Engineer: The target is the transcriptional activator RfaH from Paracoccaceae: MTRGSVEEPDELDPRWYVVRSKPHKESFAGANLENQGFQVFLPKLLKTVRHARRTREVRAALFPRYLFVRLDLASGPWRAVMGTYGVSQLVTDGSLPIAAPRGLVESLIAAADPAGVVDLTRELRPGQAVELLSGPLAGQVGRLVALDGAGRARVLLELLGAEREISLPSSELAPTGGRA

The starting antibody Fv, numbered sequentially along each chain, is: VH: DVQLQESGPSLVKPSQTLSLTCSVTGDSVDRTRWSWIRKFPGNRLEYMGYVYFNGRVYYNPSLKSRISITRDTSKNQYYLDLNSVTTEDTATYYCANISKNYWGQGTLVTVSA VL: DIVLTQSPATLSVTPGNSVSLSCRASQSVEEILHWYQQKSHESPRLLIKFADQSVSGIPSRFSGSGSGTDFTLSINSVETEDFGMYFCQQDFDDLYTFGGGTKLEIK

Predicted structure:
Amino acid sequence: MTRGSVEEPDELDPRWYVVRSKPHKESFAGANLENQGFQVFLPKLLKTVRHARRTREVRAALFPRYLFVRLDLASGPWRAVMGTYGVSQLVTDGSLPIAAPRGLVESLIAAADPAGVVDLTRELRPGQAVELLSGPLAGQVGRLVALDGAGRARVLLELLGAEREISLPSSELAPTGGRA
Amino acid sequence: DVQLQESGPSLVKPSQTLSLTCSVTGDSVDRTRWSWIRKFPGNRLEYMGYVYFNGRVYYNPSLKSRISITRDTSKNQYYLDLNSVTTEDTATYYCANISKNYWGQGTLVTVSA
Amino acid sequence: DIVLTQSPATLSVTPGNSVSLSCRASQSVEEILHWYQQKSHESPRLLIKFADQSVSGIPSRFSGSGSGTDFTLSINSVETEDFGMYFCQQDFDDLYTFGGGTKLEIK
């Protein structure tokens, strides 16, 4: 059993933390955080949209309303994150920011193209327990809430000490008992 | 105080590679986006690309096959390589950190036979 | 590719008068649009960030407005040091581009 506990890793390196943006303001929040000197990562996916009888691809947030910021809680002015335009809150346990699981954001960065876009595809059924097969969340288990007509799935997953509904490409999921 | 200084040749022959260095003092090249921008003789600006943490890069699609931006954190420098230049690449080249509003002085590079 | 179109290409003005410069994006960039001034032989100077946010050290006669696709830089009571090139720039979704510029010149 490794020290996978979230309590007190004795590491000096900065860690990644989770920012909740205002609705539809993920890019705006990210840009304002970078303007203040923070390192930011906003993972994206390609999404096909139809508007006014036109079809095009747009880049949308992989986790709607969420992006990541790299913070050194010991020395940096991390409370400035909460006052940044476009930011609703920095995810905390009541008083201190909760770090993303070690390796999670790094895996997302490694899986993303230079523009931050991650691409995966699979098929699933609503209501079933599902395991993430690939990508940075591989091995996590959640409950499939819904599929949409654009190849995305909403999955209820315990993440960062709380239950979160996450929107992912359905290709990243398999029914429980799927091959890992 | 943060300073950015471009260095490299002022004259490059067509078909060769234009190579520039940006030396940064007062801040680290490993934390935020570090960019190259150029100004053409007609005063048009073109954003060329950046390097970010973990070696992430963005290149202007019009330059994608010819451009490379890299860095050396031990020297606190980052670099532009532009391959297969033509006279249309004659411009003043700037290194910059757009987010923090840091700009170098600019260096004129002329591409001529 | 997001294209930024600036108009007019050239604007002649008598010092003391006010002007407005336009920037139009080919698709929404939200509020993630910035304005720069560049004088001859100088590096670009940031005037307005995020469409309408002030920048430390920039005179209050410079102001910005707009969101989505249509943006305006306003200069109230132009001074002689304001003549030069003006550029809009966006960095929405890591697709950075500059507009073609507007030349502000004395008339």

Analyst: All structures and binding changes here are computed predictions, not observations.

Engineer: If heavy-chain Y52F with light-chain K49R and Q53Y were the only differences from the start, would binding stay the same?

Analyst: No, predicted binding falls sharply, with no reliable pose. Heavy-chain Phe52 lacks the hydroxyl Tyr52 offers target Glu34 and the Val40 backbone. Light-chain Lys49's hydrogen bond to target Asn35 and Gln53's packing on Tyr85 are also at stake, so blame is unclear.

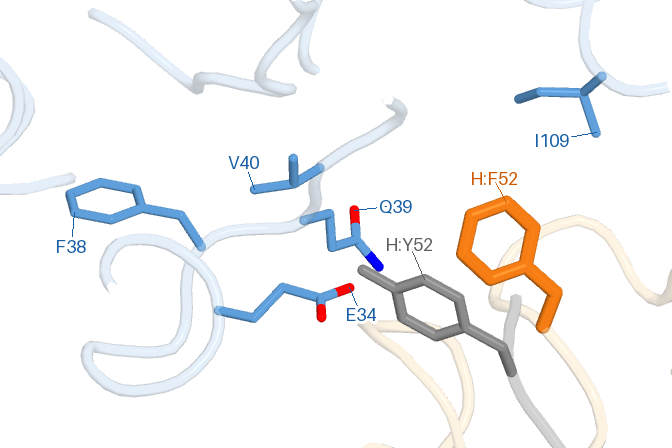
Heavy-chain Y52F near target Glu34 and Val40, with the old side chain gray, the new orange and target residues blue. In every panel, a dashed line is a polar contact in that particular model; the text goes by what most predictions agree on, which may be fewer bonds.

Engineer: Say whether heavy-chain Y52W and S99V with light-chain Q27T and F50Y raise binding.

Analyst: They don't; predicted binding plunges, and the pose is uncertain. Light-chain Gln27 is peripheral, but the others are well engaged: heavy-chain Tyr52 makes those hydrogen bonds, Ser99 meets target Glu34 and Asn35, and light-chain Phe50 packs against a target helix. Larger side chains may not fit.

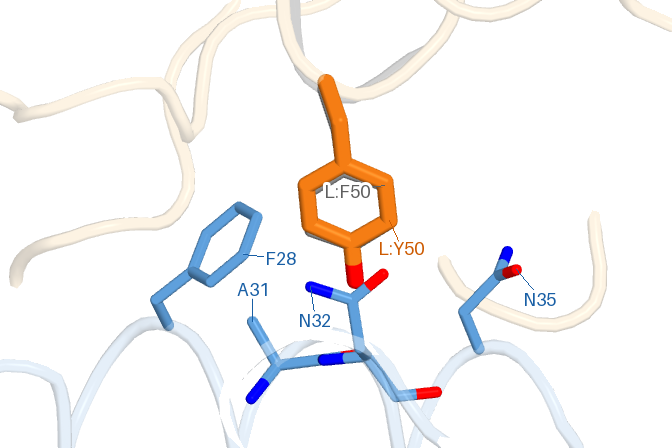
Light-chain F50Y, overlaid on the earlier pose, by target Phe28, Ala31, Asn32 and Asn35.

Engineer: Can I order heavy-chain R31S without losing binding?

Analyst: No, predicted binding drops. Both side chains only graze target Gln39. Elsewhere, light-chain Asp93 loses its salt bridge to target Lys44, which the local contacts don't explain.

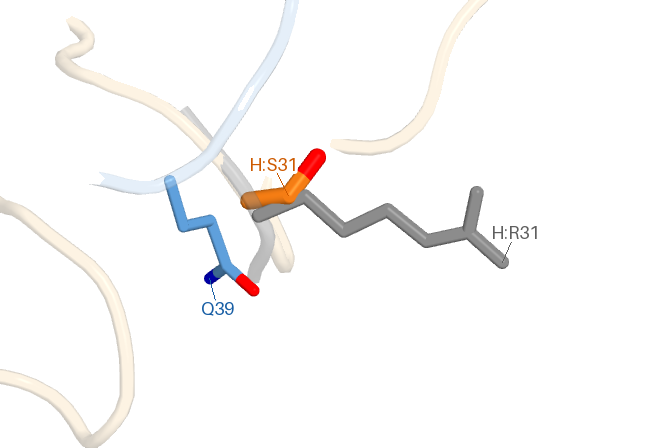
Heavy-chain R31S beside target Gln39.

Engineer: Heavy-chain F53Y with light-chain K49L and F50S: gain, loss or wash?

Analyst: A large predicted loss, without a dependable pose. The mutant adds a hydroxyl where heavy-chain Phe53 meets hydrophobic target Trp16 and Ile109, and removes light-chain Lys49's amine and Phe50's ring. Any could contribute.

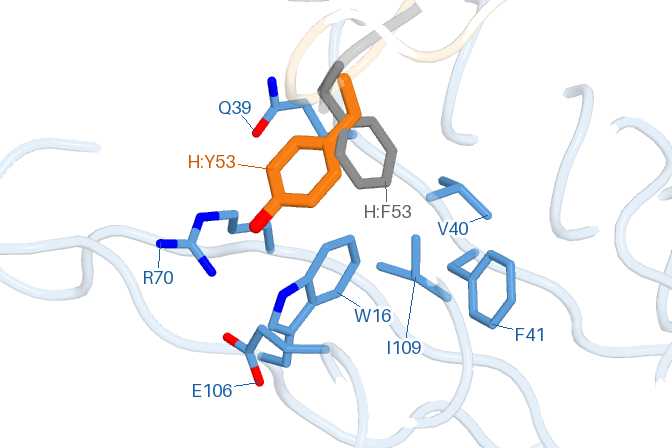
Heavy-chain F53Y, overlaid on the earlier pose, near target Trp16 and Ile109.

Engineer: What is the expected effect of light-chain K49G?

Analyst: It is expected to diminish binding greatly, leaving no trustworthy pose. This framework lysine hydrogen-bonds to target Asn35, and glycine has no side chain to reach it. That bond may matter, though glycine could also loosen the framework.

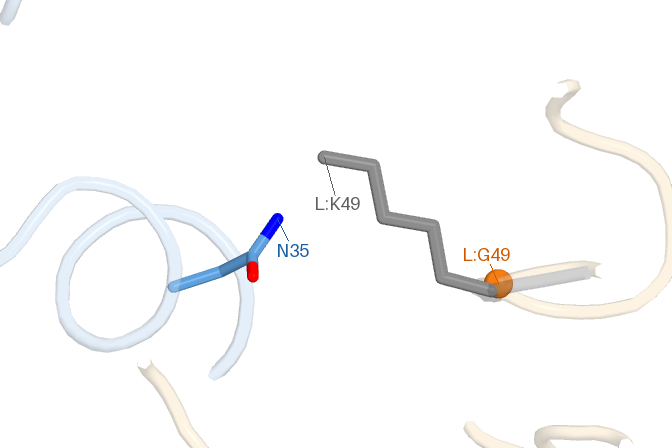
Light-chain K49G beside target Asn35.

Engineer: Are heavy-chain D30T and R56K with light-chain F92L bad news?

Analyst: No, predicted binding improves, and this mutant becomes the baseline. In heavy-chain CDR-H2, Arg56 packs on target Ile109, whereas Lys56 hydrogen-bonds to the backbone of Ile109, Ala110 and Ala112. An amine suits the carbonyls exposed at a helix end, though the credit can't be separated.

Heavy-chain Thr30 now brushes target Gln39 and Asn54 packs on Ile109, while light-chain Leu92 eases off target Ser27. Heavy-chain Tyr52 loses its bond to target Glu34, and light-chain Asp94 its salt bridge to target Lys44.

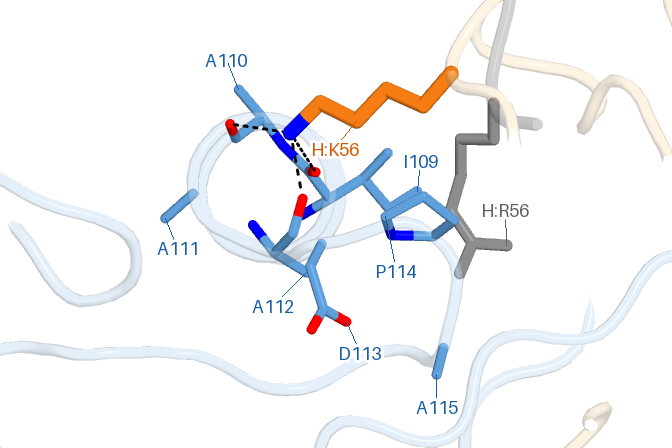
Heavy-chain R56K beside target Ile109, Ala110 and Ala112.

Engineer: With only light-chain F50T added to the baseline, would binding stay the same?

Analyst: No, predicted binding decreases steeply. This CDR-L2 phenylalanine covers target Phe28, Ala31, Asn32 and Asn35; threonine only packs on Phe28 and hydrogen-bonds to Asn32. Heavy-chain Ser99 and light-chain Lys49 both lose their bonds to Asn35, suggesting the ring supports its neighbours.

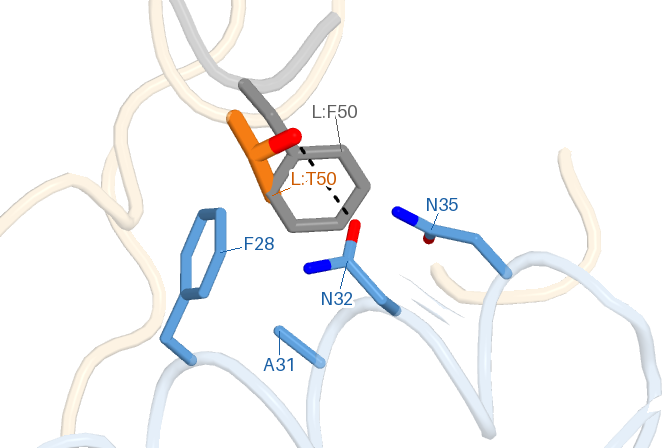
Light-chain F50T against target Phe28, Ala31, Asn32 and Asn35.

Engineer: Does light-chain D94S raise binding?

Analyst: It is predicted to, and it joins the baseline. In CDR-L3, Asp94 sits near the like-charged target Glu34. Serine makes no lasting contact, so the gain probably comes from relieving repulsion.

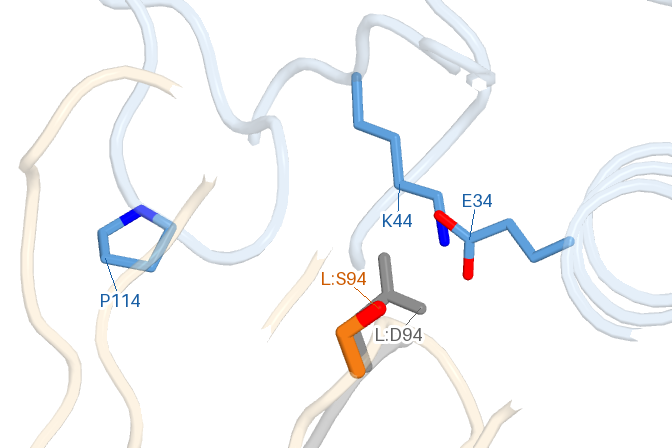
Light-chain D94S near target Glu34 and Lys44.

Engineer: Is light-chain F50L safe to order?

Analyst: No, binding is expected to drop. Leucine keeps target Phe28, Ala31 and Asn32 but misses Asn35. Both hydrogen bonds to Asn35 vanish again, as does light-chain Ile32's packing on Ala31. Hydrophobicity alone apparently can't replace the ring's reach.

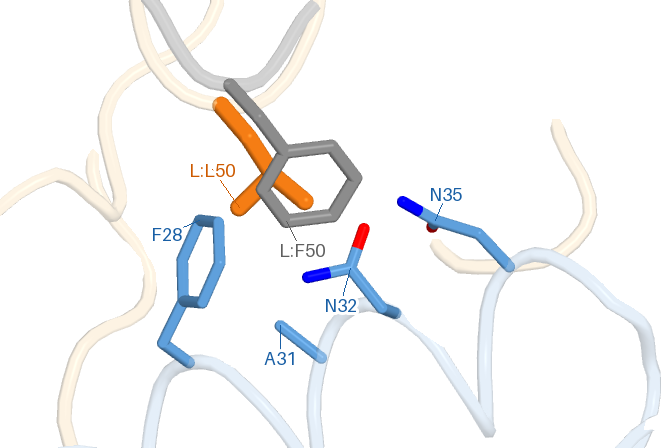
Light-chain F50L against target Phe28, Ala31, Asn32 and Asn35.

Engineer: Quick check on heavy-chain R33N and S99Y with light-chain E31V: gain, loss or wash?

Analyst: A large predicted loss. Two salt bridges go, plausibly the main cost: heavy-chain Arg33 to target Glu34, and light-chain Glu31 to target Lys25. Heavy-chain Tyr99 keeps serine's contacts and Tyr52 regains Glu34, but heavy-chain Tyr50 loses its bond to the target Pro114 backbone, and Phe53 leaves Ile109.

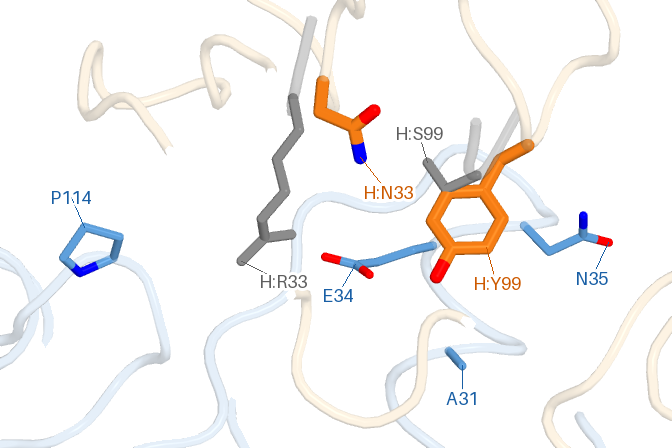
Heavy-chain S99Y and R33N near target Glu34 and Asn35.

Engineer: Briefly, what should I expect from heavy-chain F53T with light-chain K49N and D93E?

Analyst: Much weaker predicted binding, and no settled pose. Threonine offers less surface than heavy-chain Phe53 for target Trp16, Gln39 and Ile109. Light-chain Asn49 may fall short of target Asn35, while Glu93 lengthens the acid paired with target Lys44. Their effects can't be separated.

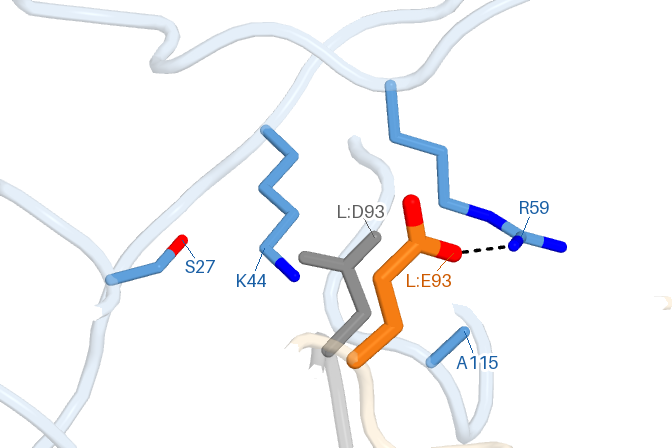
Light-chain D93E near target Lys44 and Arg59.

Engineer: Would heavy-chain Y58N and S99A with light-chain E30R be bad news?

Analyst: Yes, predicted binding is far weaker, with the pose in doubt. Heavy-chain Tyr58's ring on target Pro114 goes, as does Ser99's hydroxyl, although its bond to target Asn35 uses the backbone. Light-chain position 30 reverses charge beside target His24, Ser27 and Phe28. No single cause stands out.

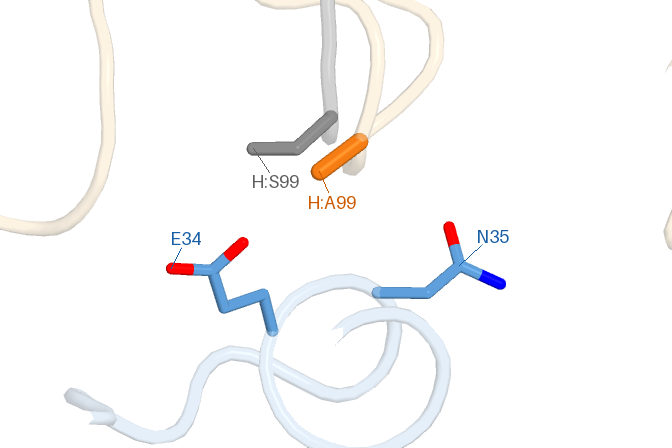
Heavy-chain S99A beside target Glu34 and Asn35.

Engineer: If heavy-chain V57Q were the only difference, would binding stay the same?

Analyst: Yes, about the same in the prediction, so the baseline stands. Either residue merely skims target Pro114.

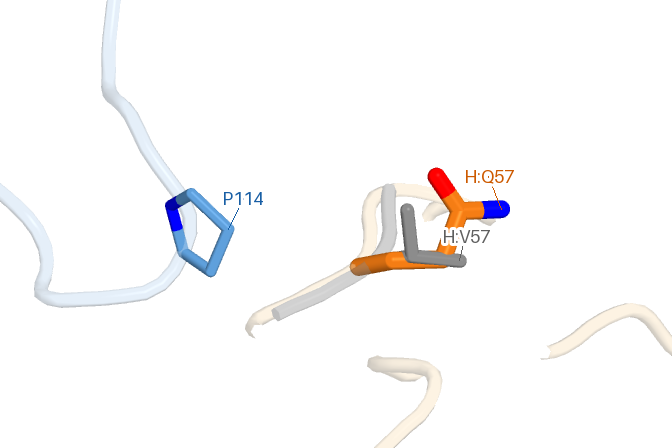
Heavy-chain V57Q beside target Pro114.

Engineer: Say whether heavy-chain R31S, F53L, N54A and K100T raise binding.

Analyst: They are predicted to, and all four enter the baseline. Heavy-chain Leu53 keeps target Trp16, Gln39 and Ile109 and adds Phe41, perhaps fitting that hydrophobic patch better. The backbones of heavy-chain Ser31 and Thr30 now hydrogen-bond to target Gln39, while Ala54 and Thr100 touch Ile109 and Gly37 more lightly. R31S alone hurts the starting design, so its effect may depend on context, or the others may outweigh it.

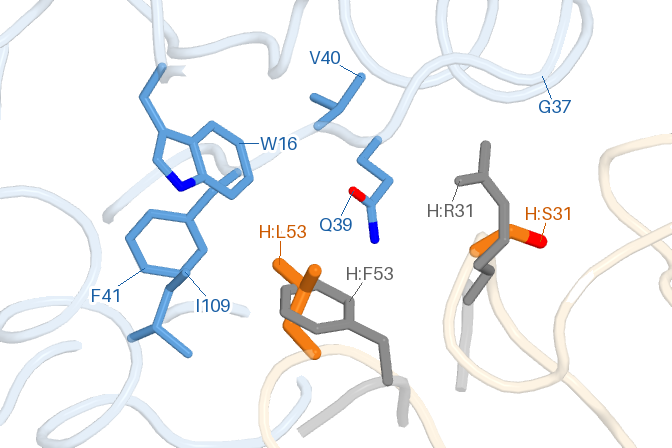
Heavy-chain F53L and R31S near target Trp16, Gln39, Phe41 and Ile109.

Engineer: Can I order heavy-chain Y58S, S99T and T100V with light-chain L95Q without worrying?

Analyst: No, predicted binding declines. Heavy-chain Ser58 and Thr99 keep their predecessors' contacts, and Val100 packs on target Asn35. Light-chain Gln95 only grazes target Ala115, where leucine packs. Less hydrophobic cover on target Pro114 and Ala115 is a possible cause.

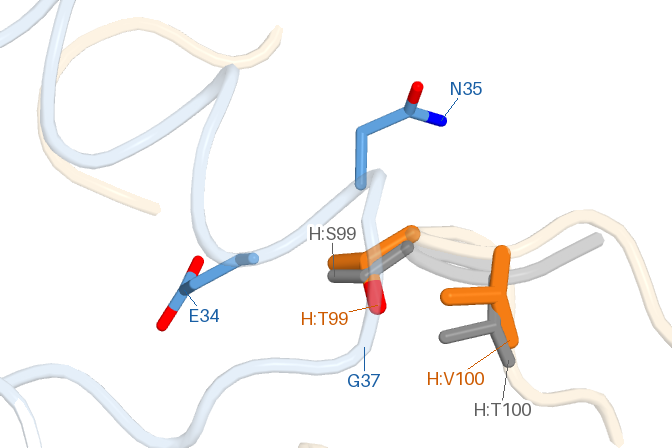
Heavy-chain S99T and T100V near target Glu34, Asn35 and Gly37.

Engineer: Heavy-chain T30V with light-chain K49I, Q53N and Y96W: gain, loss or wash?

Analyst: A predicted loss. Light-chain Ile49 can't keep lysine's hydrogen bond to target Asn35, and the shorter Asn53 scarcely reaches target Tyr85. Light-chain Asp93 also loses its bond to target Ser27 and its packing on Lys44. Heavy-chain Val30 and light-chain Trp96 keep the old contacts, so they seem less suspect.

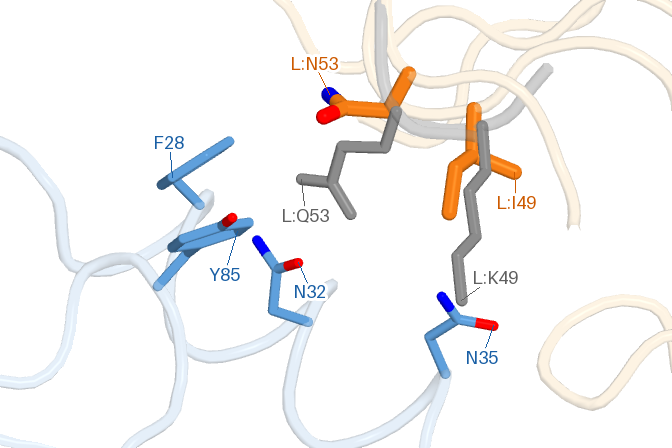
Light-chain Q53N and K49I near target Tyr85 and Asn35.

Engineer: What is the expected effect of heavy-chain R33K?

Analyst: Essentially none is expected, so arginine stays. Lysine preserves this CDR-H1 salt bridge to target Glu34, suggesting that the positive charge is what counts.

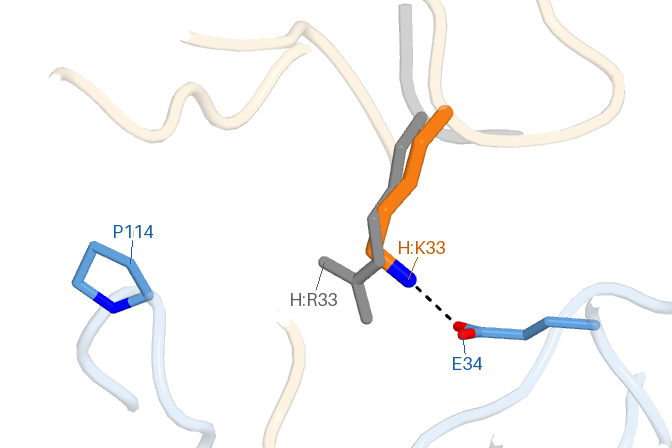
Heavy-chain R33K beside target Glu34.

Engineer: Which design comes out best?

Analyst: The one with heavy-chain D30T, R31S, F53L, N54A, R56K and K100T, and light-chain F92L and D94S. It has a confidently modelled interface and far better predicted binding than the start: VH: DVQLQESGPSLVKPSQTLSLTCSVTGDSVTSTRWSWIRKFPGNRLEYMGYVYLAGKVYYNPSLKSRISITRDTSKNQYYLDLNSVTTEDTATYYCANISTNYWGQGTLVTVSA VL: DIVLTQSPATLSVTPGNSVSLSCRASQSVEEILHWYQQKSHESPRLLIKFADQSVSGIPSRFSGSGSGTDFTLSINSVETEDFGMYFCQQDLDSLYTFGGGTKLEIK

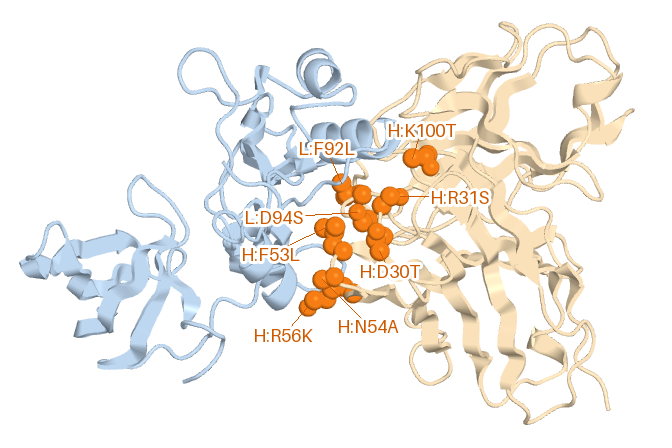
The final complex, with the target pale blue, the binder pale orange and changed side chains as orange spheres.

Engineer: What does this target want from a binder?

Analyst: Along the target helix from Ser27 to Asn35, the predictions favor phenylalanine at light-chain 50, lysine at light-chain 49 and a positive charge at heavy-chain 33, with neutral serine at light-chain 94.

With less certainty, since these positions change only in combination, they favor leucine at heavy-chain 53 for the target's Trp16 patch, lysine at heavy-chain 56 for the backbone near Ala110, and tyrosine at heavy-chain 52 for the Val40 backbone. The same goes for hydrophobic cover on target Pro114 and Ala115, and acids at light-chain 31 and 93 facing target Lys25 and Lys44.

They disfavor shrinking light-chain Phe50, giving up the hydrogen bonds to target Asn35, and placing negative charge beside target Glu34.